# Designing a minibinder against RlpA

The target is the probable endolytic peptidoglycan transglycosylase RlpA from a candidate division NC10 bacterium.

Target sequence: MSLGTGETGLASWYGPDFHGRRTSSGEIYDMYQLTAAHRELPLGTWIMVTNLNTGRSLELRVNDRGPFVPDRILDVSYAAGRLLGMIAPGVVPVRVVVTRLAPGDGPEPAGLSVRYTGQVGSLASEPQARSLEQSLAGSFPDVEVVRRVVGGDAYFRVRVGNFARRPEALALAERLAARGLSVVIMERDR

Starting binder: MPEYIAARVPFRKEELEELMEEFGQIFEEIAREKGKRFDYTITVAPFEDDDRFYITLTIYEVE

Every structure and binding outcome here comes from computation, and none from experiment.

## The binder's helix and strands

What is your call on the binder variant E22S/E33I/K34R/E48D: keep, cut or indifferent? Cut; predicted binding worsens. Three substitutions lie in the helix and E48D in a loop. Neither design has a reliable placement on the target, so contacts cannot explain the loss. The starting design remains the baseline, the best so far, on which each variant is built.

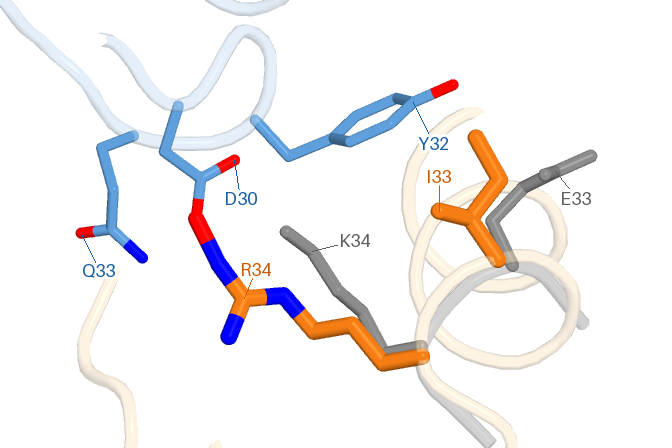
K34R and E33I near target D30, Y32 and Q33, with old side chains gray, new ones orange and target residues blue. These views use one predicted model apiece and draw its polar contacts as dashes; the text counts only contacts that most of the models share.

Does Y4E/E18D help or harm predicted binding? It harms. The variant trades an aromatic ring on the first strand for a negative charge and shortens an acid in the helix. Its position on the target is again too uncertain to interpret.

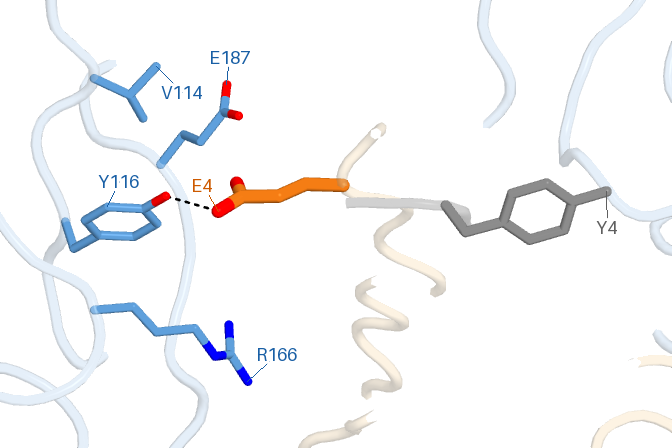
Y4E with target V114, Y116, R166 and E187, the old binder overlaid on the new pose.

True or false: would A7P/E29N cost the binder some binding? True, the prediction is weaker. Proline removes a backbone NH from the first strand, and asparagine removes a charge from the helix, but without a dependable pose neither can be blamed.

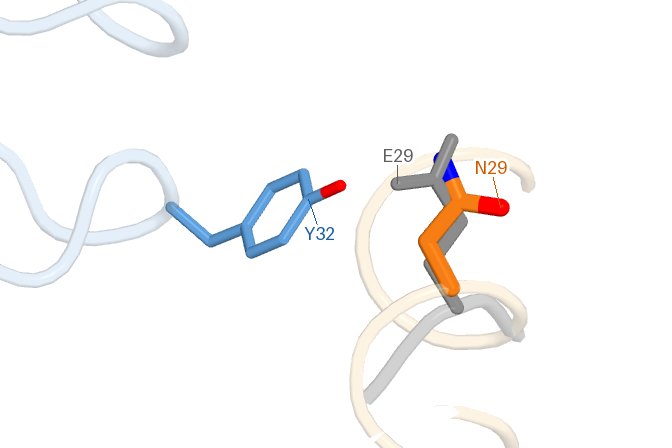
E29N beside target Y32, the old binder overlaid on the new pose.

Does predicted binding get worse or better with Y4E/F23M/I26T/T56I? Worse, most likely. The first strand and helix each lose an aromatic ring, helix position 26 turns polar, and the third strand gains an isoleucine. No clear docking emerges to explain the result.

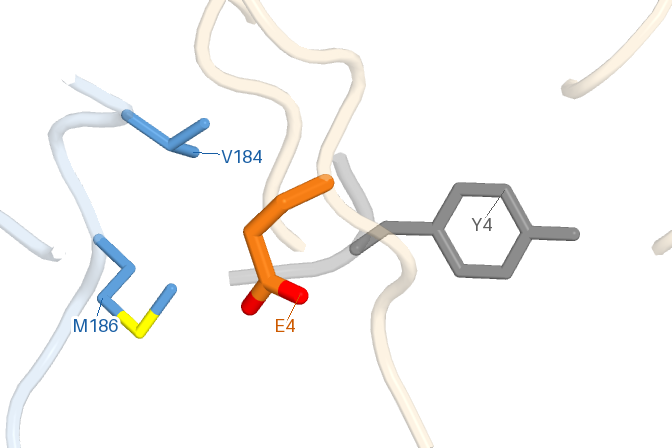
Y4E with target V184 and M186, the old binder overlaid on the new pose.

## The first strand and the loops

Would you keep E3M/P10S, cut it, or call it indifferent? Keep; predicted binding improves greatly, and a well-defined pose appears. Binder S10, on the first strand, rests against target S57 and forms a backbone-to-backbone hydrogen bond with it. M3, in a loop, makes no lasting contact.

Proline has no backbone NH and fits poorly into paired strands, so removing it plausibly lets the binder join a target strand edge. Neither substitution is tested alone, and both enter the baseline.

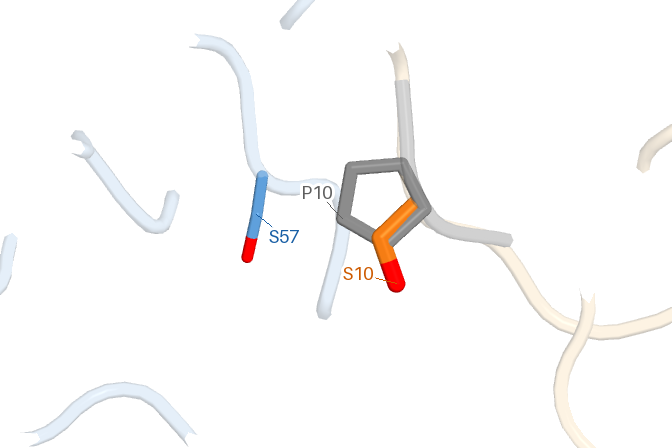
P10S beside target S57, the old binder overlaid on the new pose.

Put plainly, does Y4H/A7M help or harm? It harms predicted binding severely, and the pose becomes unreliable. In the baseline, binder Y4 hydrogen-bonds to target D30, lies against Y32 and Q33, and has a backbone hydrogen bond with Q33. Binder A7 just grazes target L34, L58 and L83. Histidine may cover the first site poorly, or methionine may crowd the second.

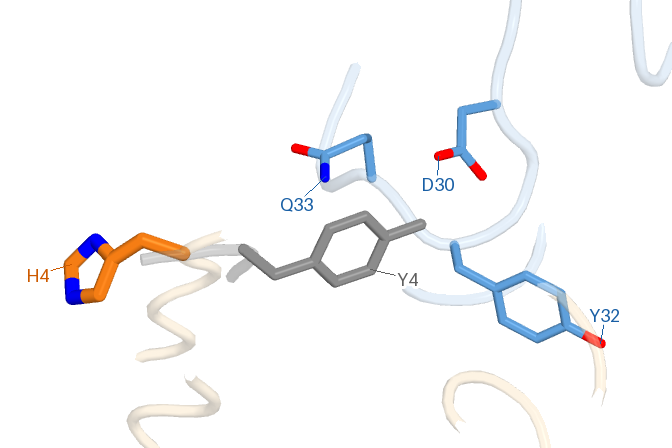
Y4H with target D30, Y32 and Q33, the variant overlaid on the earlier pose.

Is it true that A7S/E22F would lose binding? True; the predicted loss is large, and the docking is no longer trustworthy. Serine brings a hydroxyl toward the target's leucines, while phenylalanine cannot make the salt bridge from binder E22 to target R82. Either mismatch could be responsible.

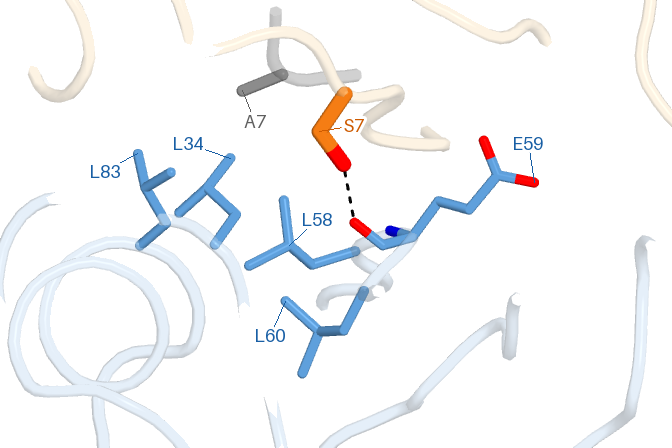
A7S among target L34, L58, E59, L60 and L83.

Can you tell whether A7V/E48Y makes binding worse or better? Worse, by the prediction. Binder V7 presses on target L34, which alanine only grazed, and loop position 48 has no steady contact before or after. The pose moves, and binder F23 meets target L83. Valine may be nudging the strand out of place, though Y48 could also contribute. The baseline retains A7.

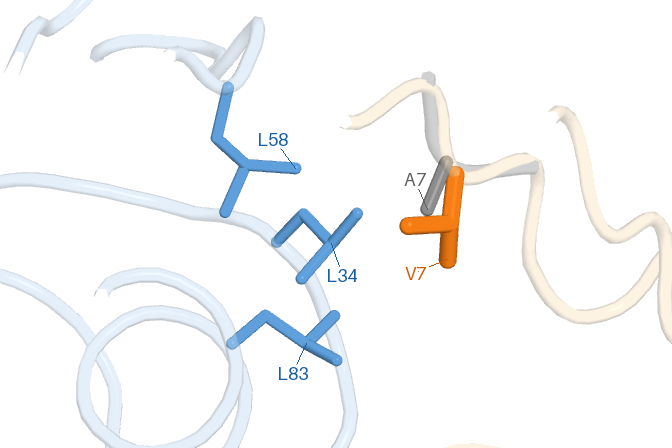
A7V with target L34, L58 and L83.

## The outer strands and the strand pairing

What is the call on P46D/Y54K: keep, cut or indifferent? Keep; computed binding improves greatly. These positions, on the binder's second and third strands, have no stable target contact in either design.

Elsewhere, binder F11 gains packing on target R56, and binder Q25 on target R82. Binder I5 moves from target L34 to Q33, against which binder Y4 stops packing. The substitutions may act through the binder's own sheet, but the contacts do not establish a cause. Both are carried forward.

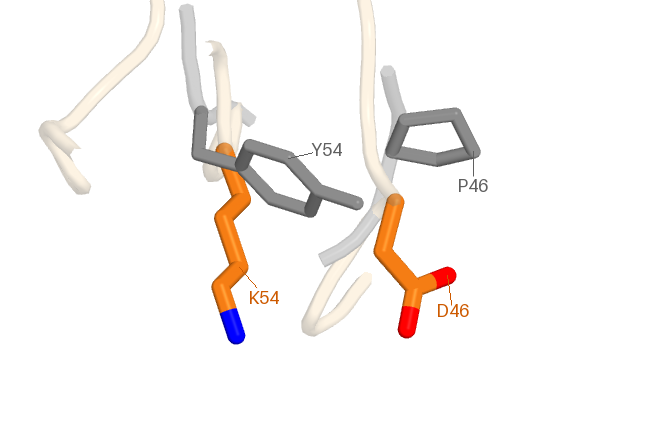
Y54K and P46D, with no target residue close enough to draw.

Does R8K/R52L help or harm? Neither, really, in the prediction. Binder K8 keeps the backbone hydrogen bond that R8 makes with target E59, as suits a bond that needs no particular side chain. On the third strand, L52 gives up arginine's hydrogen bond to the backbone of target G55. The salt bridge from binder E29 to target R82 also goes. These contacts seem dispensable here, and the baseline stands.

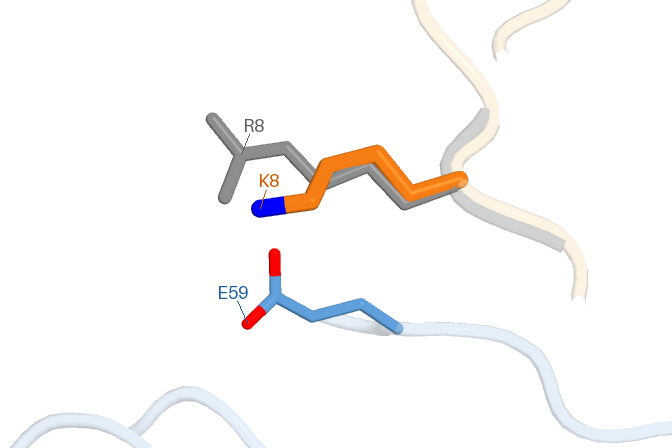
R8K beside target E59.

True or false: does V9H/Q25E give up binding? True; predicted binding falls sharply, and no credible pose remains. In the baseline, binder V9 lightly touches target S57 and L58, and helix residue Q25 leans on target R82. An acid ought to suit that arginine, so suspicion falls on the rigid, polar histidine beside a leucine, though this pair cannot settle the matter.

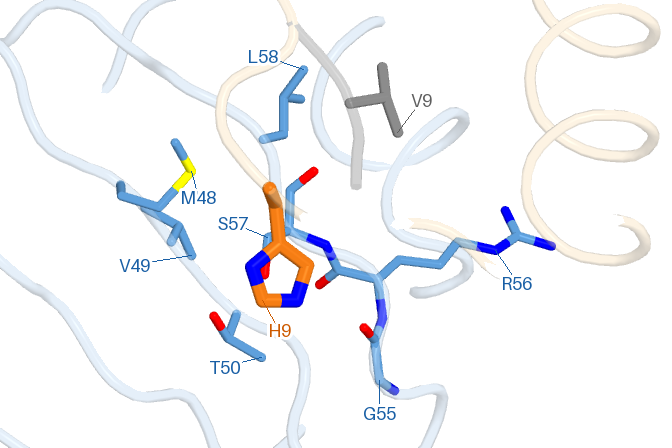
V9H near target G55, R56, S57 and L58, the variant overlaid on the earlier pose.

Is binding worse or better with Y4F/V9M? Better, the model suggests. Binder F4 loses the hydrogen bond to target D30 but retains the packing on Y32 and the backbone bond with Q33, so the hydroxyl appears unnecessary. Binder M9 reaches target L58 and L83, a greasy patch that a long, flexible side chain should fill better than valine.

Binder I5 also regains target L34, while binder Q25 eases off target R82. Both substitutions join the baseline and share the credit.

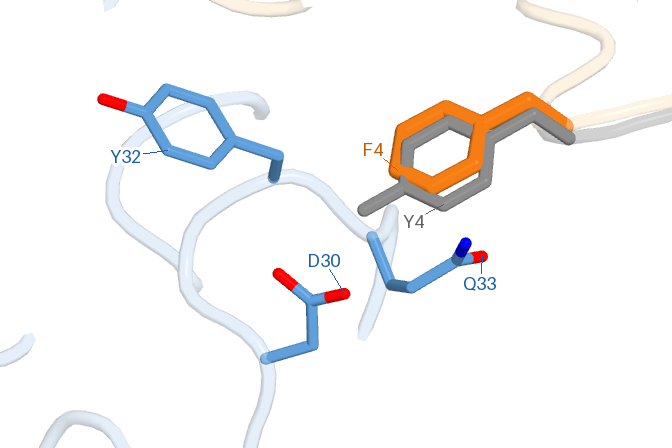
Y4F with target D30, Y32 and Q33.

## The helix face and the interface rim

Keep, cut or indifferent: where does M3L/E18Q/E22D/E33N fall? Keep; predicted binding improves. Along the helix, Q18 surrenders the salt bridge to target R56. The shorter D22 takes up that role, switching its bridge from target R82 to R56 while still lying against R82. Binder N33 hydrogen-bonds to target Y32, where glutamate only packed. Loop position 3 still has no steady contact.

Binder M9 gains packing on target R56 and binder I26 on target Y78, although binder E29 loses its bridge to R82. The helix may simply sit better. All four substitutions go forward, with no single one shown to be responsible.

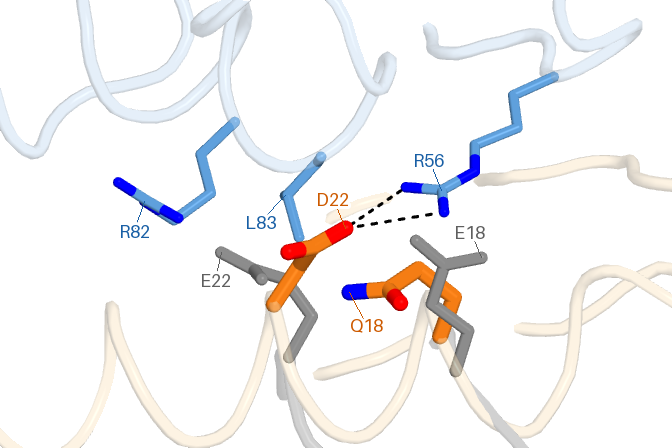
E22D and E18Q with target R56, R82 and L83.

Plainly, does N33D/D49S help or harm? Neither; computed binding is about level. Binder D33 rests on target Y32 without asparagine's hydrogen bond, and loop position 49 remains uninvolved. A close approach between the like charges of binder R8 and target R100 also disappears. That hydrogen bond looks optional, unless the changes offset each other. The baseline is unchanged.

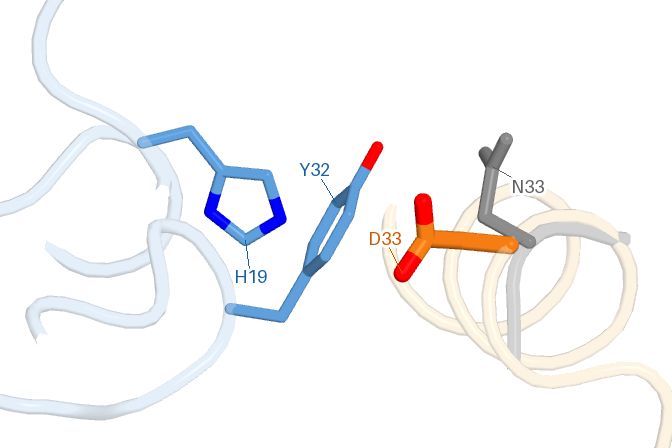
N33D near target H19 and Y32.

Would I5E/Q25E cost binding, true or false? True, predicted binding is lost. Binder I5 packs against target Q33 and L34, whereas E5 holds no steady contact. Neighbouring F4 loses its hold on target Y32 and Q33, and binder M9 leaves target R56.

In the helix, E25 and E29 gain salt bridges to target R82, and I26 and N33 gain packing on target Y32. These gains apparently cannot make up for a loosened first strand.

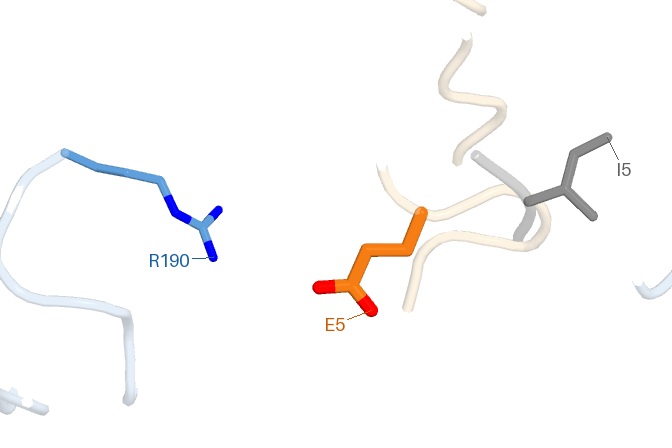
I5E with target R190, the old binder overlaid on the new pose.

Does binding get worse or better with Q25E/D49S? Most likely neither, according to the prediction, so the baseline stays. Binder Q25 only brushes target R82, while E25 packs against it and forms a salt bridge. Binder E29 also bridges to R82 and I26 reaches target Y32, but binder D22 and I26 stop packing on R82. The arginine seems to trade partners for no net benefit.

Since Q25E is tolerated here, I5E and V9H become the likelier causes of the losses in the other variants carrying it.

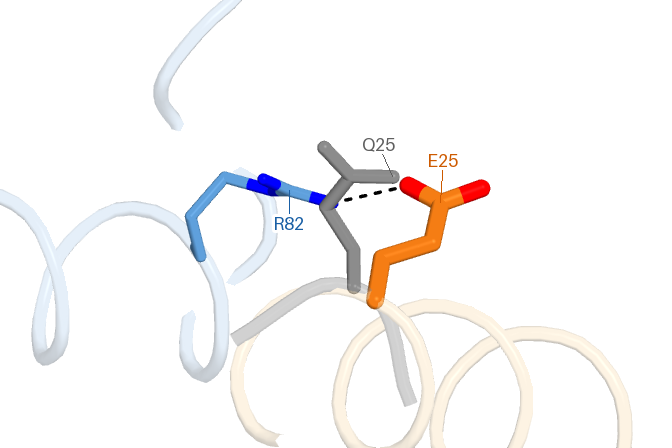
Q25E beside target R82.

What is your call on L19Y/I30V: keep, cut or indifferent? Cut; modelled binding worsens. Helix residue L19 packs against target R56 and L83, which tyrosine hardly touches, while V30 keeps isoleucine's contact with target Y32. Binder F23 loses target L83 and binder I5 loses target Q33, although binder F4 and N33 gain packing on Q33 and Y32 respectively. The bulky ring may disturb the fit around L83, but the smaller valine could share the blame.

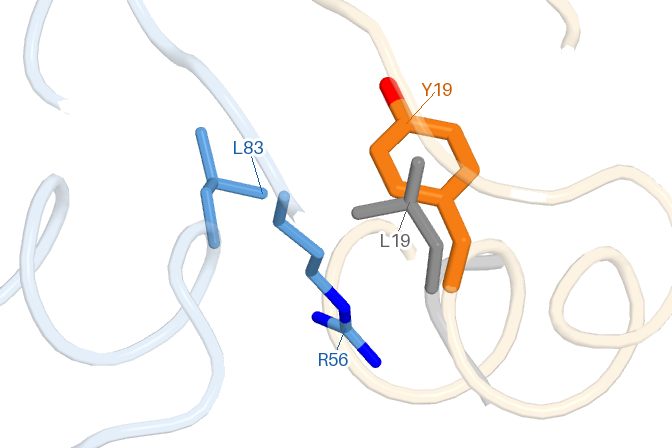
L19Y with target R56 and L83.

Does F4N/E15D/E29Q/R52K help or harm? It harms predicted binding badly. Binder N4 only skims target Q33, losing phenylalanine's packing on Y32 and its backbone bond. Helix residue D15 loses the salt bridge to target R56 and just grazes T54. Binder Q29 still lies against target Y32 and Y78 but hydrogen-bonds only to Y78, and binder K52 loses the bond to target G55.

The pose shifts, with binder I5 leaving target Q33 and M9 leaving target R56. Since R52L was tolerated, the other three substitutions are the stronger suspects.

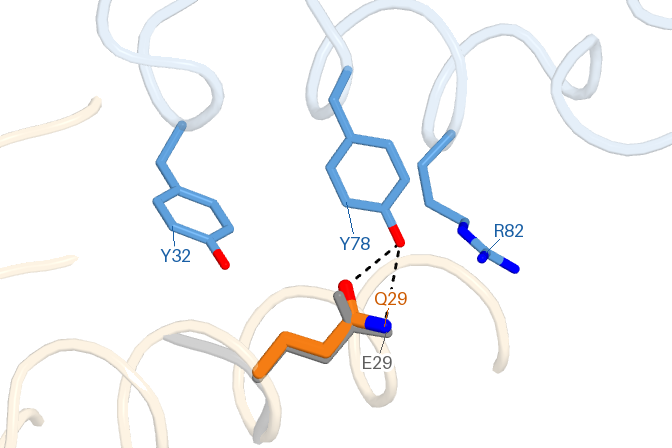
E29Q with target Y32, Y78 and R82, the old binder overlaid on the new pose.

## The whole interface

The best design overall carries E3L/Y4F/V9M/P10S/E18Q/E22D/E33N/P46D/Y54K. It has a confidently modelled interface and is predicted to bind far better than the start.

Final binder: MPLFIAARMSFRKEELEQLMEDFGQIFEEIARNKGKRFDYTITVADFEDDDRFKITLTIYEVE

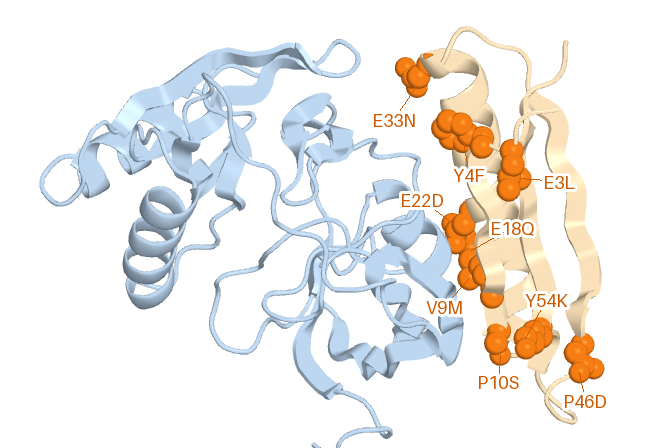
The final complex, target pale blue and binder pale orange, with side chains that differ from the start as orange spheres.

The predictions favor a binder strand that pairs through its backbone with target S57 and E59, using binder positions 10 and 8. Along that strand they favor an aromatic ring at 4 against target Y32, a hydrophobic residue at 5 against L34, a small alanine at 7, and a flexible nonpolar side chain at 9 reaching L58 and L83. Binder F11 adds packing on target R56.

On the helix, the favored design places L19 and F23 against target L83, I26 against Y78, A79 and R82, and I30 against Y32. Acids at binder 15 and 22 pair with target R56, binder E29 hydrogen-bonds to both target tyrosines, and binder K34 meets target D30. Away from the interface, D46 and K54 are favored as a pair.

Extra salt bridges to target R82 bring no clear predicted gain. With the caution that substitutions always came in groups, the predictions argue against proline at binder position 10, polar replacements at 4, 5 or 9, anything larger than alanine at 7, and bulky rings at 19 or 22.